The starting design was a 119-residue nanobody modelled against a bacterial limonene-1,2-epoxide hydrolase.

Target: MKFALLAMAVAFFSPTVWSQTCTTPSEAEHRKLRTPIETVTAFSAAFPKDNGTFAIRQWFTPRTVWVNEGVSTTTGIEEALAFLNRPGKSPDITAVHFDMLAIAADGNRVLTERLDRFVRKDGSSVAAVKVMGIFEVEGDCIVAWWDYFDVNFSKKISNTQK

Starting binder: QVQLQESGGGLVQAGGSLRLSCAASERTFSINLLGWYRQAPGKEREFVATINSGGITDYADSVKGRFTISRDNAKNTVYLQMNSLKPEDTAVYYCAALVFFSPFPRTYWGQGTQVTVSS

Structure prediction before any mutation:
Amino acid sequence: MKFALLAMAVAFFSPTVWSQTCTTPSEAEHRKLRTPIETVTAFSAAFPKDNGTFAIRQWFTPRTVWVNEGVSTTTGIEEALAFLNRPGKSPDITAVHFDMLAIAADGNRVLTERLDRFVRKDGSSVAAVKVMGIFEVEGDCIVAWWDYFDVNFSKKISNTQK
Amino acid sequence: QVQLQESGGGLVQAGGSLRLSCAASERTFSINLLGWYRQAPGKEREFVATINSGGITDYADSVKGRFTISRDNAKNTVYLQMNSLKPEDTAVYYCAALVFFSPFPRTYWGQGTQVTVSS
Repeated sequence: MKFALLAMAVAFFSPTVWSQTCTTPSEAEHRKLRTPIETVTAFSAAFPKDNGTFAIRQWFTPRTVWVNEGVSTTTGIEEALAFLNRPGKSPDITAVHFDMLAIAADGNRVLTERLDRFVRKDGSSVAAVKVMGIFEVEGDCIVAWWDYFDVNFSKKISNTQK
Repeated sequence: QVQLQESGGGLVQAGGSLRLSCAASERTFSINLLGWYRQAPGKEREFVATINSGGITDYADSVKGRFTISRDNAKNTVYLQMNSLKPEDTAVYYCAALVFFSPFPRTYWGQGTQVTVSS
């Protein structure tokens, strides 16, 4: 594409700012795609890598809407990456793991029940949050993701589980 | 929004004690894991101790048995009692509130208070 040269001349350092790696329906004509459940499962398993940066780059599109209910809404890959890299990270929490408790699909909409565990460098768990997450999948891309959780995770119910 | 204010730092001889305090907004006691972190010159900020709303504590190995974290809900205050202080405990100590959003927590920091342990 003739105009791709203008972008390359400015930023030989950000060649993938607008690209997506996953296959949309318009690109899927000649390839077998993952099911919606397989897509969300792969995304979830990859999320600990690089603080979610790897997974966002692999499964989001430029139009993907990501909602953390009551907290944030991002559109596209760049906003999602900026949200992941926002100030206020804890220096001792190195990853989150999505423990998938239940998963089901209704067409391209995937419903998940998760226990999201936050771990330190030594592997110990600092906290866990029960999350209900809903994904919309097109091709093998995540085009929408809503997470619902109780921000008061330290309620007596969670305290009594130890 | 979480607001944190530390106090109680200072200069102390090795073997001595200090008690740090962190006053938090009322909103932090209903939703947070509260804690203390420290940063020595030229080093990364490191975990010291946390306490949840139910009083469950966790400590870094380097301070276990010497430091005690506690909270006073009536005063919206979290404390760090530091005993048997060593020169290697010299650092800026930060109060922290961890608010857990999926997929990762957000940490709110106080301004820090200097602790200096002289040999």

Numbering runs sequentially along each chain, not by an antibody scheme. Every structure here was computed, and every effect came from comparing predicted interfaces rather than from measurement.

The binder engaged mainly through CDR3, whose F100, F101, P103, F104 and P105 lay against largely hydrophobic target residues. In their midst, binder S102 hydrogen-bonded to target D116. Framework residues Y37, F47 and W109 met the target's S90–D92 loop, and D58 in CDR2 formed a salt bridge with target R120.

## Trial 1: S102F/T107H

For binding to the target, S102F/T107H was predicted to be strongly detrimental. These CDR3 mutations removed the hydroxyls that had bonded to target D116 and the backbone of G88, and the variant could not be placed reliably. Crowding by phenylalanine was plausible, but neither mutation was tested alone.

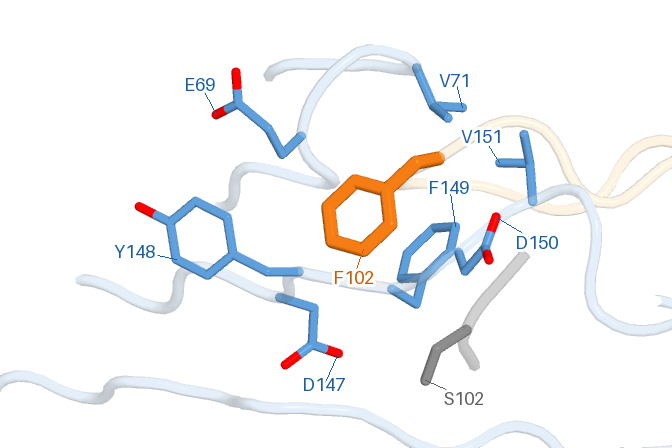
S102F laid onto the earlier pose, with the old side chain gray, the new one orange, and target residues including V71, D147 and F149 blue. In every panel, a dashed line is a polar contact in that particular model; the description keeps to bonds found in a majority of the models.

## Trial 2: I31Q

With I31Q, predicted affinity improved. This CDR1 position only grazed target S154 before and after, so the contacts did not explain the gain, although a polar amide may suit an interface edge. I31Q was carried forward in the running best.

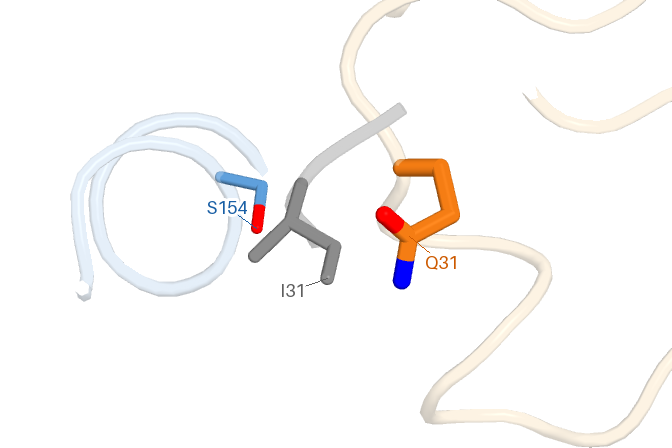
I31Q beside target S154, with the old binder laid onto the new pose.

## Trial 3: P103S

After P103S, the binder was expected to bind less readily. The CDR3 proline had rested against target F47 and W66, whereas serine met F47 and F98. Neighbouring binder S102 also switched its hydrogen bonding from target D116 to N68 and D147. Proline probably supplied both a nonpolar surface and a useful bend in the loop.

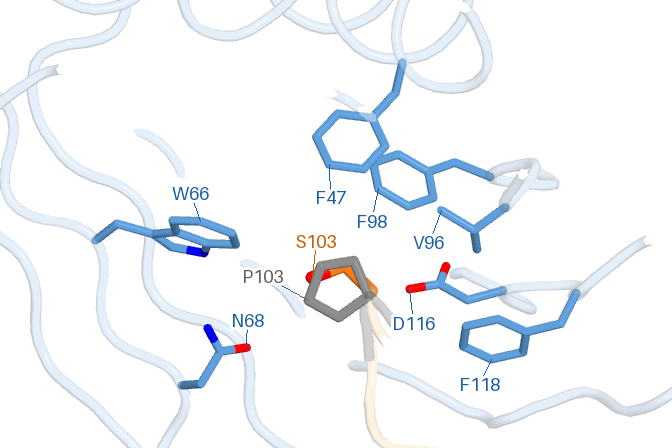
P103S among target F47, W66, N68, F98 and D116.

## Trial 4: S102G

The S102G variant was modelled to bind worse. Glycine could not replace the side-chain bond to target D116 and only brushed F149. The binder moved, and its F100 lost target I93 and V126, suggesting that the serine helped hold CDR3 in register.

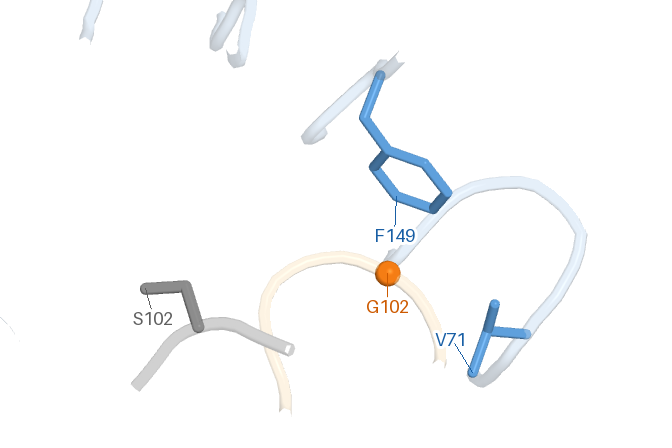
S102G near target V71 and F149, with the old binder laid onto the new pose.

## Trial 5: F100V

For predicted binding, F100V was detrimental. The CDR3 ring had spanned target I93, F118, V126 and A127, while valine reached just F118 and V129. Despite new contacts elsewhere, binder Y37 and F47 lost some of their hold on the target's S90–D92 loop. This broad hydrophobic patch seemed to prefer the larger side chain.

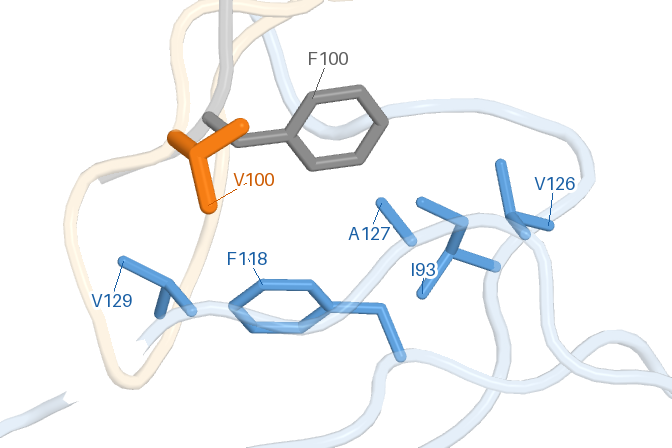
F100V against target I93, F118, V126, A127 and V129.

## Trial 6: S102H

With S102H, computed affinity worsened. Histidine kept a hydrogen bond to target D116, added one to N68 and reached F98. However, the pose changed, and binder Y37 lost its bond to target S90. Accommodating the ring may have cost more than its extra contacts returned.

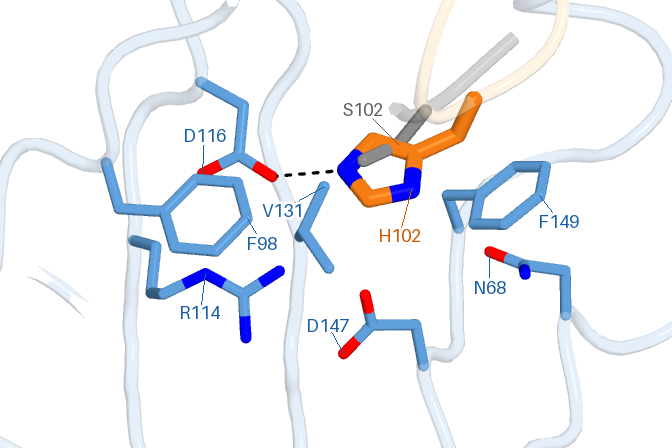
S102H among target N68, F98, D116 and F149.

## Trial 7: F101Y

After F101Y, the binder was predicted to bind much as before. The CDR3 ring stayed on target V71 and exchanged F149 for V151. The added hydroxyl found no bonding partner, and the running best kept phenylalanine.

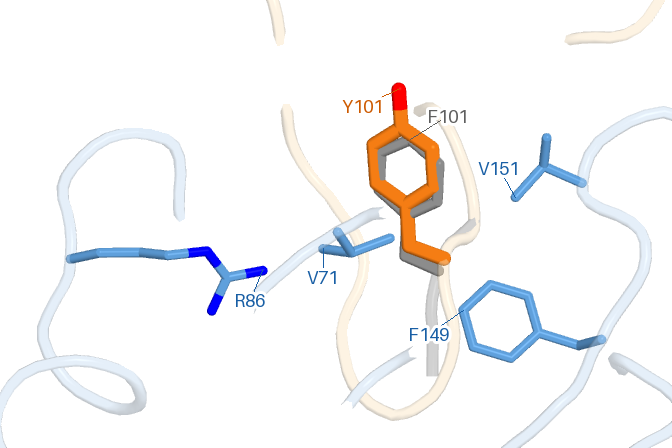
F101Y beside target V71, R86, F149 and V151.

## Trial 8: D58L

The D58L variant was predicted to bind far worse. Leucine removed the CDR2 salt bridge to target R120, and no dependable pose emerged. Because leucine is roughly similar to aspartate in shape, the lost charge was the likeliest cause.

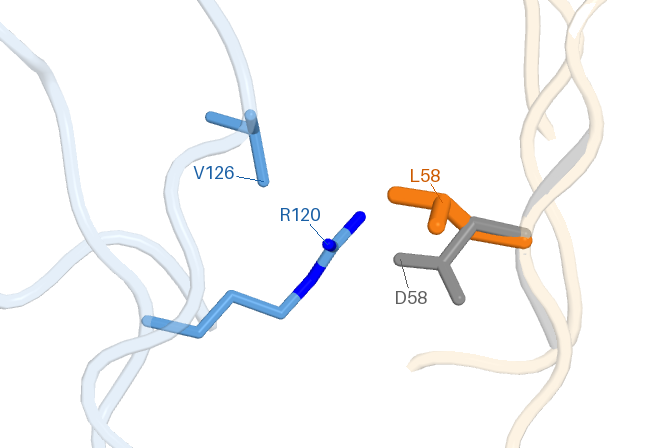
D58L laid onto the earlier pose near target R120 and V126.

## Trial 9: F101R

For modelled binding, F101R was strongly detrimental. The phenylalanine had touched target V71 and F149, and with arginine the binder's placement became uncertain. A positive charge probably suited neither these nonpolar partners nor nearby target R86.

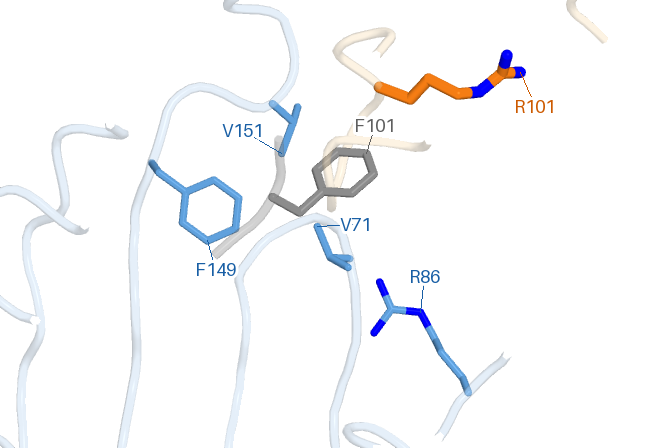
F101R laid onto the earlier pose beside target V71, R86 and F149.

## Trial 10: P105Y

With P105Y, predicted affinity improved. The CDR3 tyrosine preserved proline's contacts with target I93 and F118, extended to K89, and hydrogen-bonded to both the backbone and side chain of S90. Binder Y37 gave up its own bond to that serine but stayed against it. Tyrosine apparently suited a site where a hydrophobic patch bordered a polar loop, and P105Y joined I31Q in the running best.

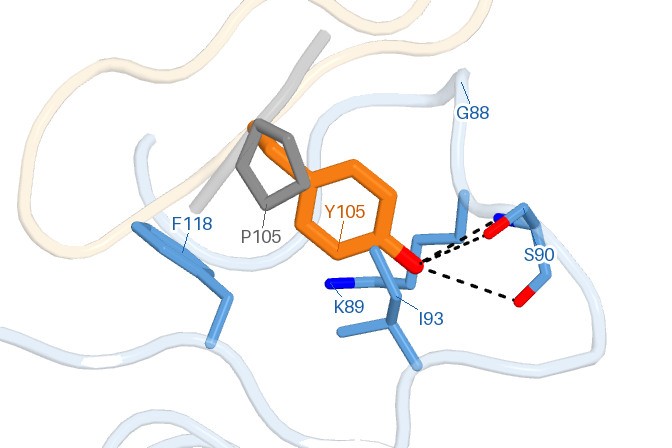
P105Y among target K89, S90, I93 and F118.

## Trial 11: S102F/F104L

After S102F/F104L, the binder was expected to bind far less readily. The serine had bonded to target D116, and binder F104 had leaned on target V71 and F83. The variant had no trustworthy pose. Both pairs containing S102F had now fared badly, which cast suspicion on it without isolating its effect.

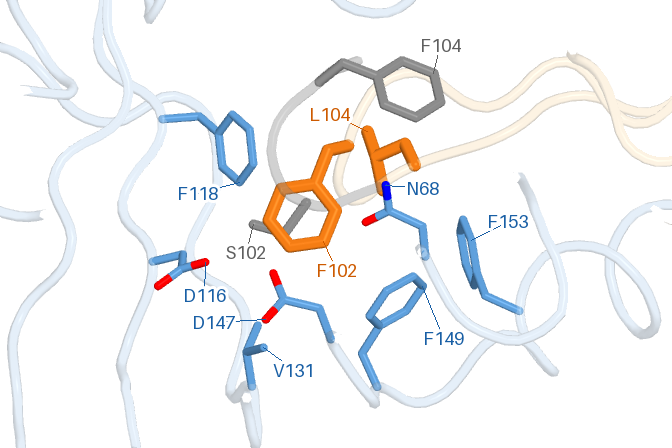
S102F/F104L with target N68, D116, F118 and F149.

## Trial 12: R106Y

The R106Y variant was modelled to bind worse. The CDR3 arginine had sat near the like charge of target R86, whereas tyrosine lay against that residue and hydrogen-bonded to it. This seemingly favorable exchange did not explain the result, though binder F100 did lose target V126.

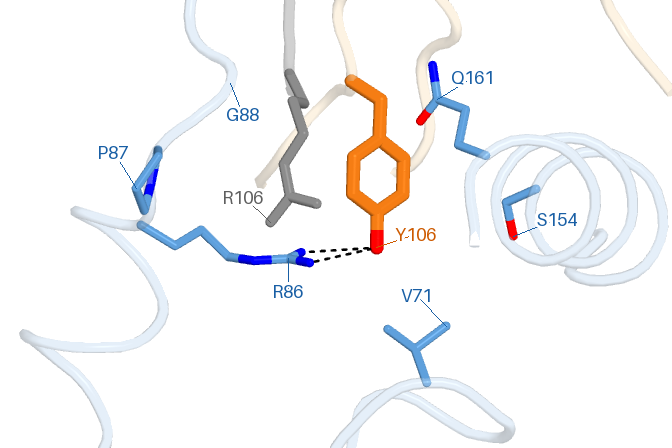
R106Y near target R86, P87 and G88.

## Trial 13: F101L/Y105F

For predicted binding, F101L/Y105F was strongly detrimental. Binder F101 had by now settled against target S154, and leucine merely skimmed target V71. Binder F105 kept target I93 and F118 and gained A127 and V129, but lost K89 and the bonds to S90. The pose also moved, breaking the bond from binder T50 to target R120. The missing hydroxyl may have contributed, but the two effects could not be separated.

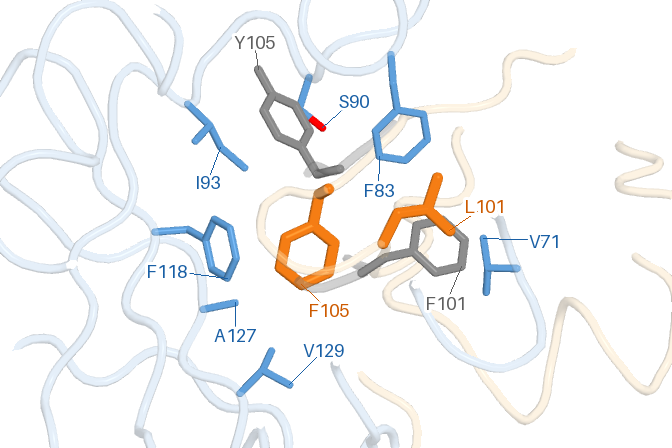
F101L/Y105F with target V71, S90, I93 and F118.

## Trial 14: L33M

With L33M, computed affinity worsened sharply. The CDR1 leucine had rested on target V126, and the methionine variant found no convincing placement. A longer, more flexible side chain may have fitted poorly there.

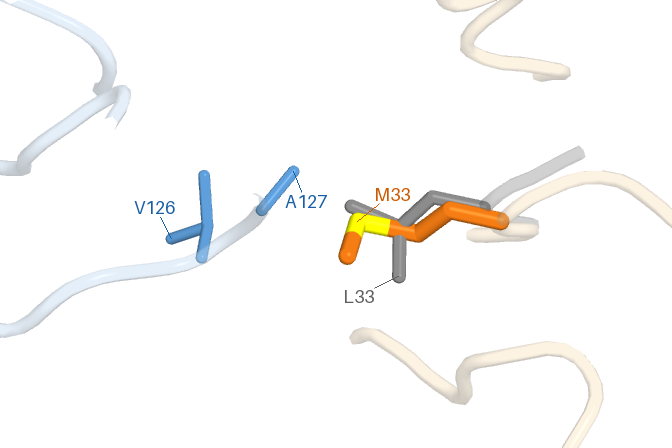
L33M laid onto the earlier pose beside target V126 and A127.

## Trial 15: F104P

After F104P, the binder was predicted to bind far less readily. The ring that had met target V71 and F83 was gone, and the complex could not be modelled with confidence. A second proline directly after binder P103 may also have distorted CDR3.

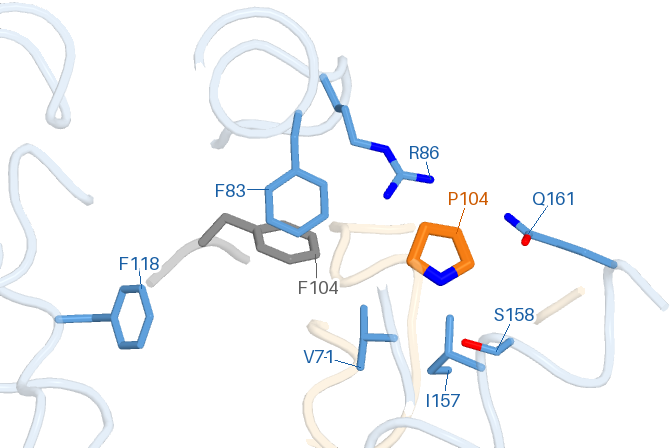
F104P laid onto the earlier pose near target V71, F83, R86 and I157.

## Trial 16: L33V/F101G

The L33V/F101G variant was predicted to bind better. Where leucine had packed against target V126, valine only grazed V126 and A127. Glycine gave up the ring's contact with target S154 and lay lightly by F118, V129 and F149. These sparse contacts did not explain the gain, though less bulk may have let the loops settle. Neither mutation could take sole credit, and both entered the running best.

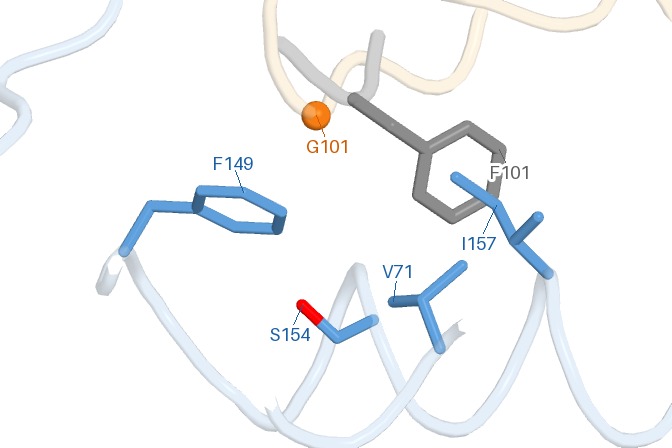
F101G with target V71, F149, S154 and I157.

## Trial 17: G101S

For modelled binding, G101S was strongly detrimental. In place of glycine's light contacts, the serine backbone hydrogen-bonded to target R86, and the binder shifted. Since earlier designs had accommodated aromatic rings here, size alone was an unlikely cause. This version of the loop may have relied on a backbone shape that glycine adopts easily.

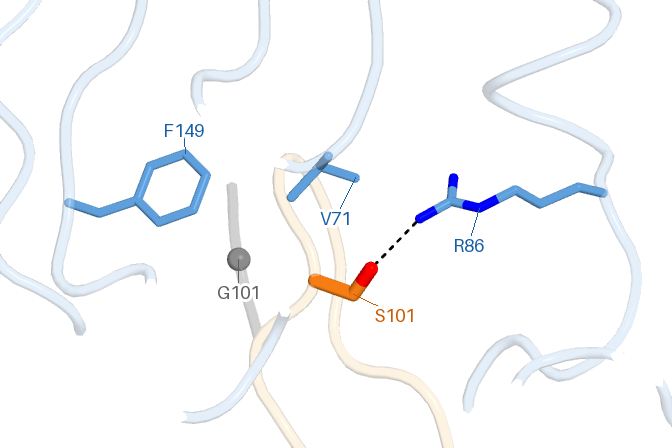
G101S near target V71, R86 and F149.

## What this target wanted

The best design came from trial 16, carried I31Q/L33V/F101G/P105Y, and was predicted to bind far better than the start, with a confidently modelled interface.

Final binder: QVQLQESGGGLVQAGGSLRLSCAASERTFSQNVLGWYRQAPGKEREFVATINSGGITDYADSVKGRFTISRDNAKNTVYLQMNSLKPEDTAVYYCAALVFGSPFYRTYWGQGTQVTVSS

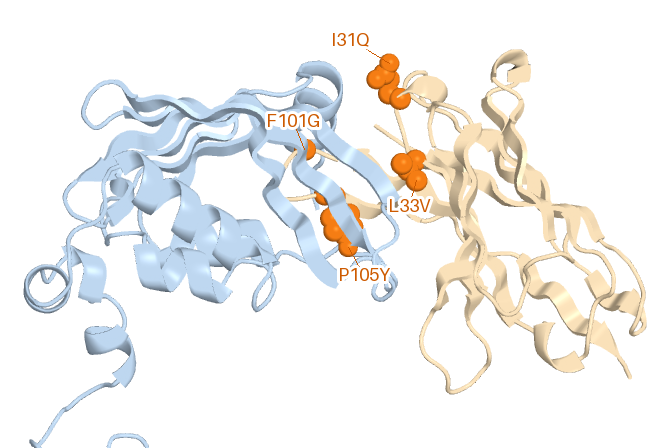
The final complex, with the target pale blue, the binder pale orange and the side chains that differ from the start as orange spheres.

The predictions favored a largely hydrophobic CDR3 with well-placed hydroxyls. Binder F100 covered target I93, F118 and A127, binder P103 fitted against target F47, W66 and F98, and binder F104 filled a site including target V71, F83 and F149. A small serine at binder position 102 bonded to target D116, while tyrosine at 105 linked the hydrophobic patch to the backbone of target S90.

Around this core, the favored design held target R120 through the binder's acidic D58 and polar T50. Binder Y37, F47, T107 and W109 lined the target's G88–D92 loop. Glutamine was preferred to isoleucine at binder position 31, and the small V33 and G101 were favored as a pair.

On the binder, the predictions argued against removing the charge at 58, shrinking F100, replacing S102 with either glycine or a ring, and disturbing the P103–F104 pair. They also disfavored methionine at 33, arginine or serine at 101, and tyrosine at 106. Extra contacts alone did not ensure better predicted binding.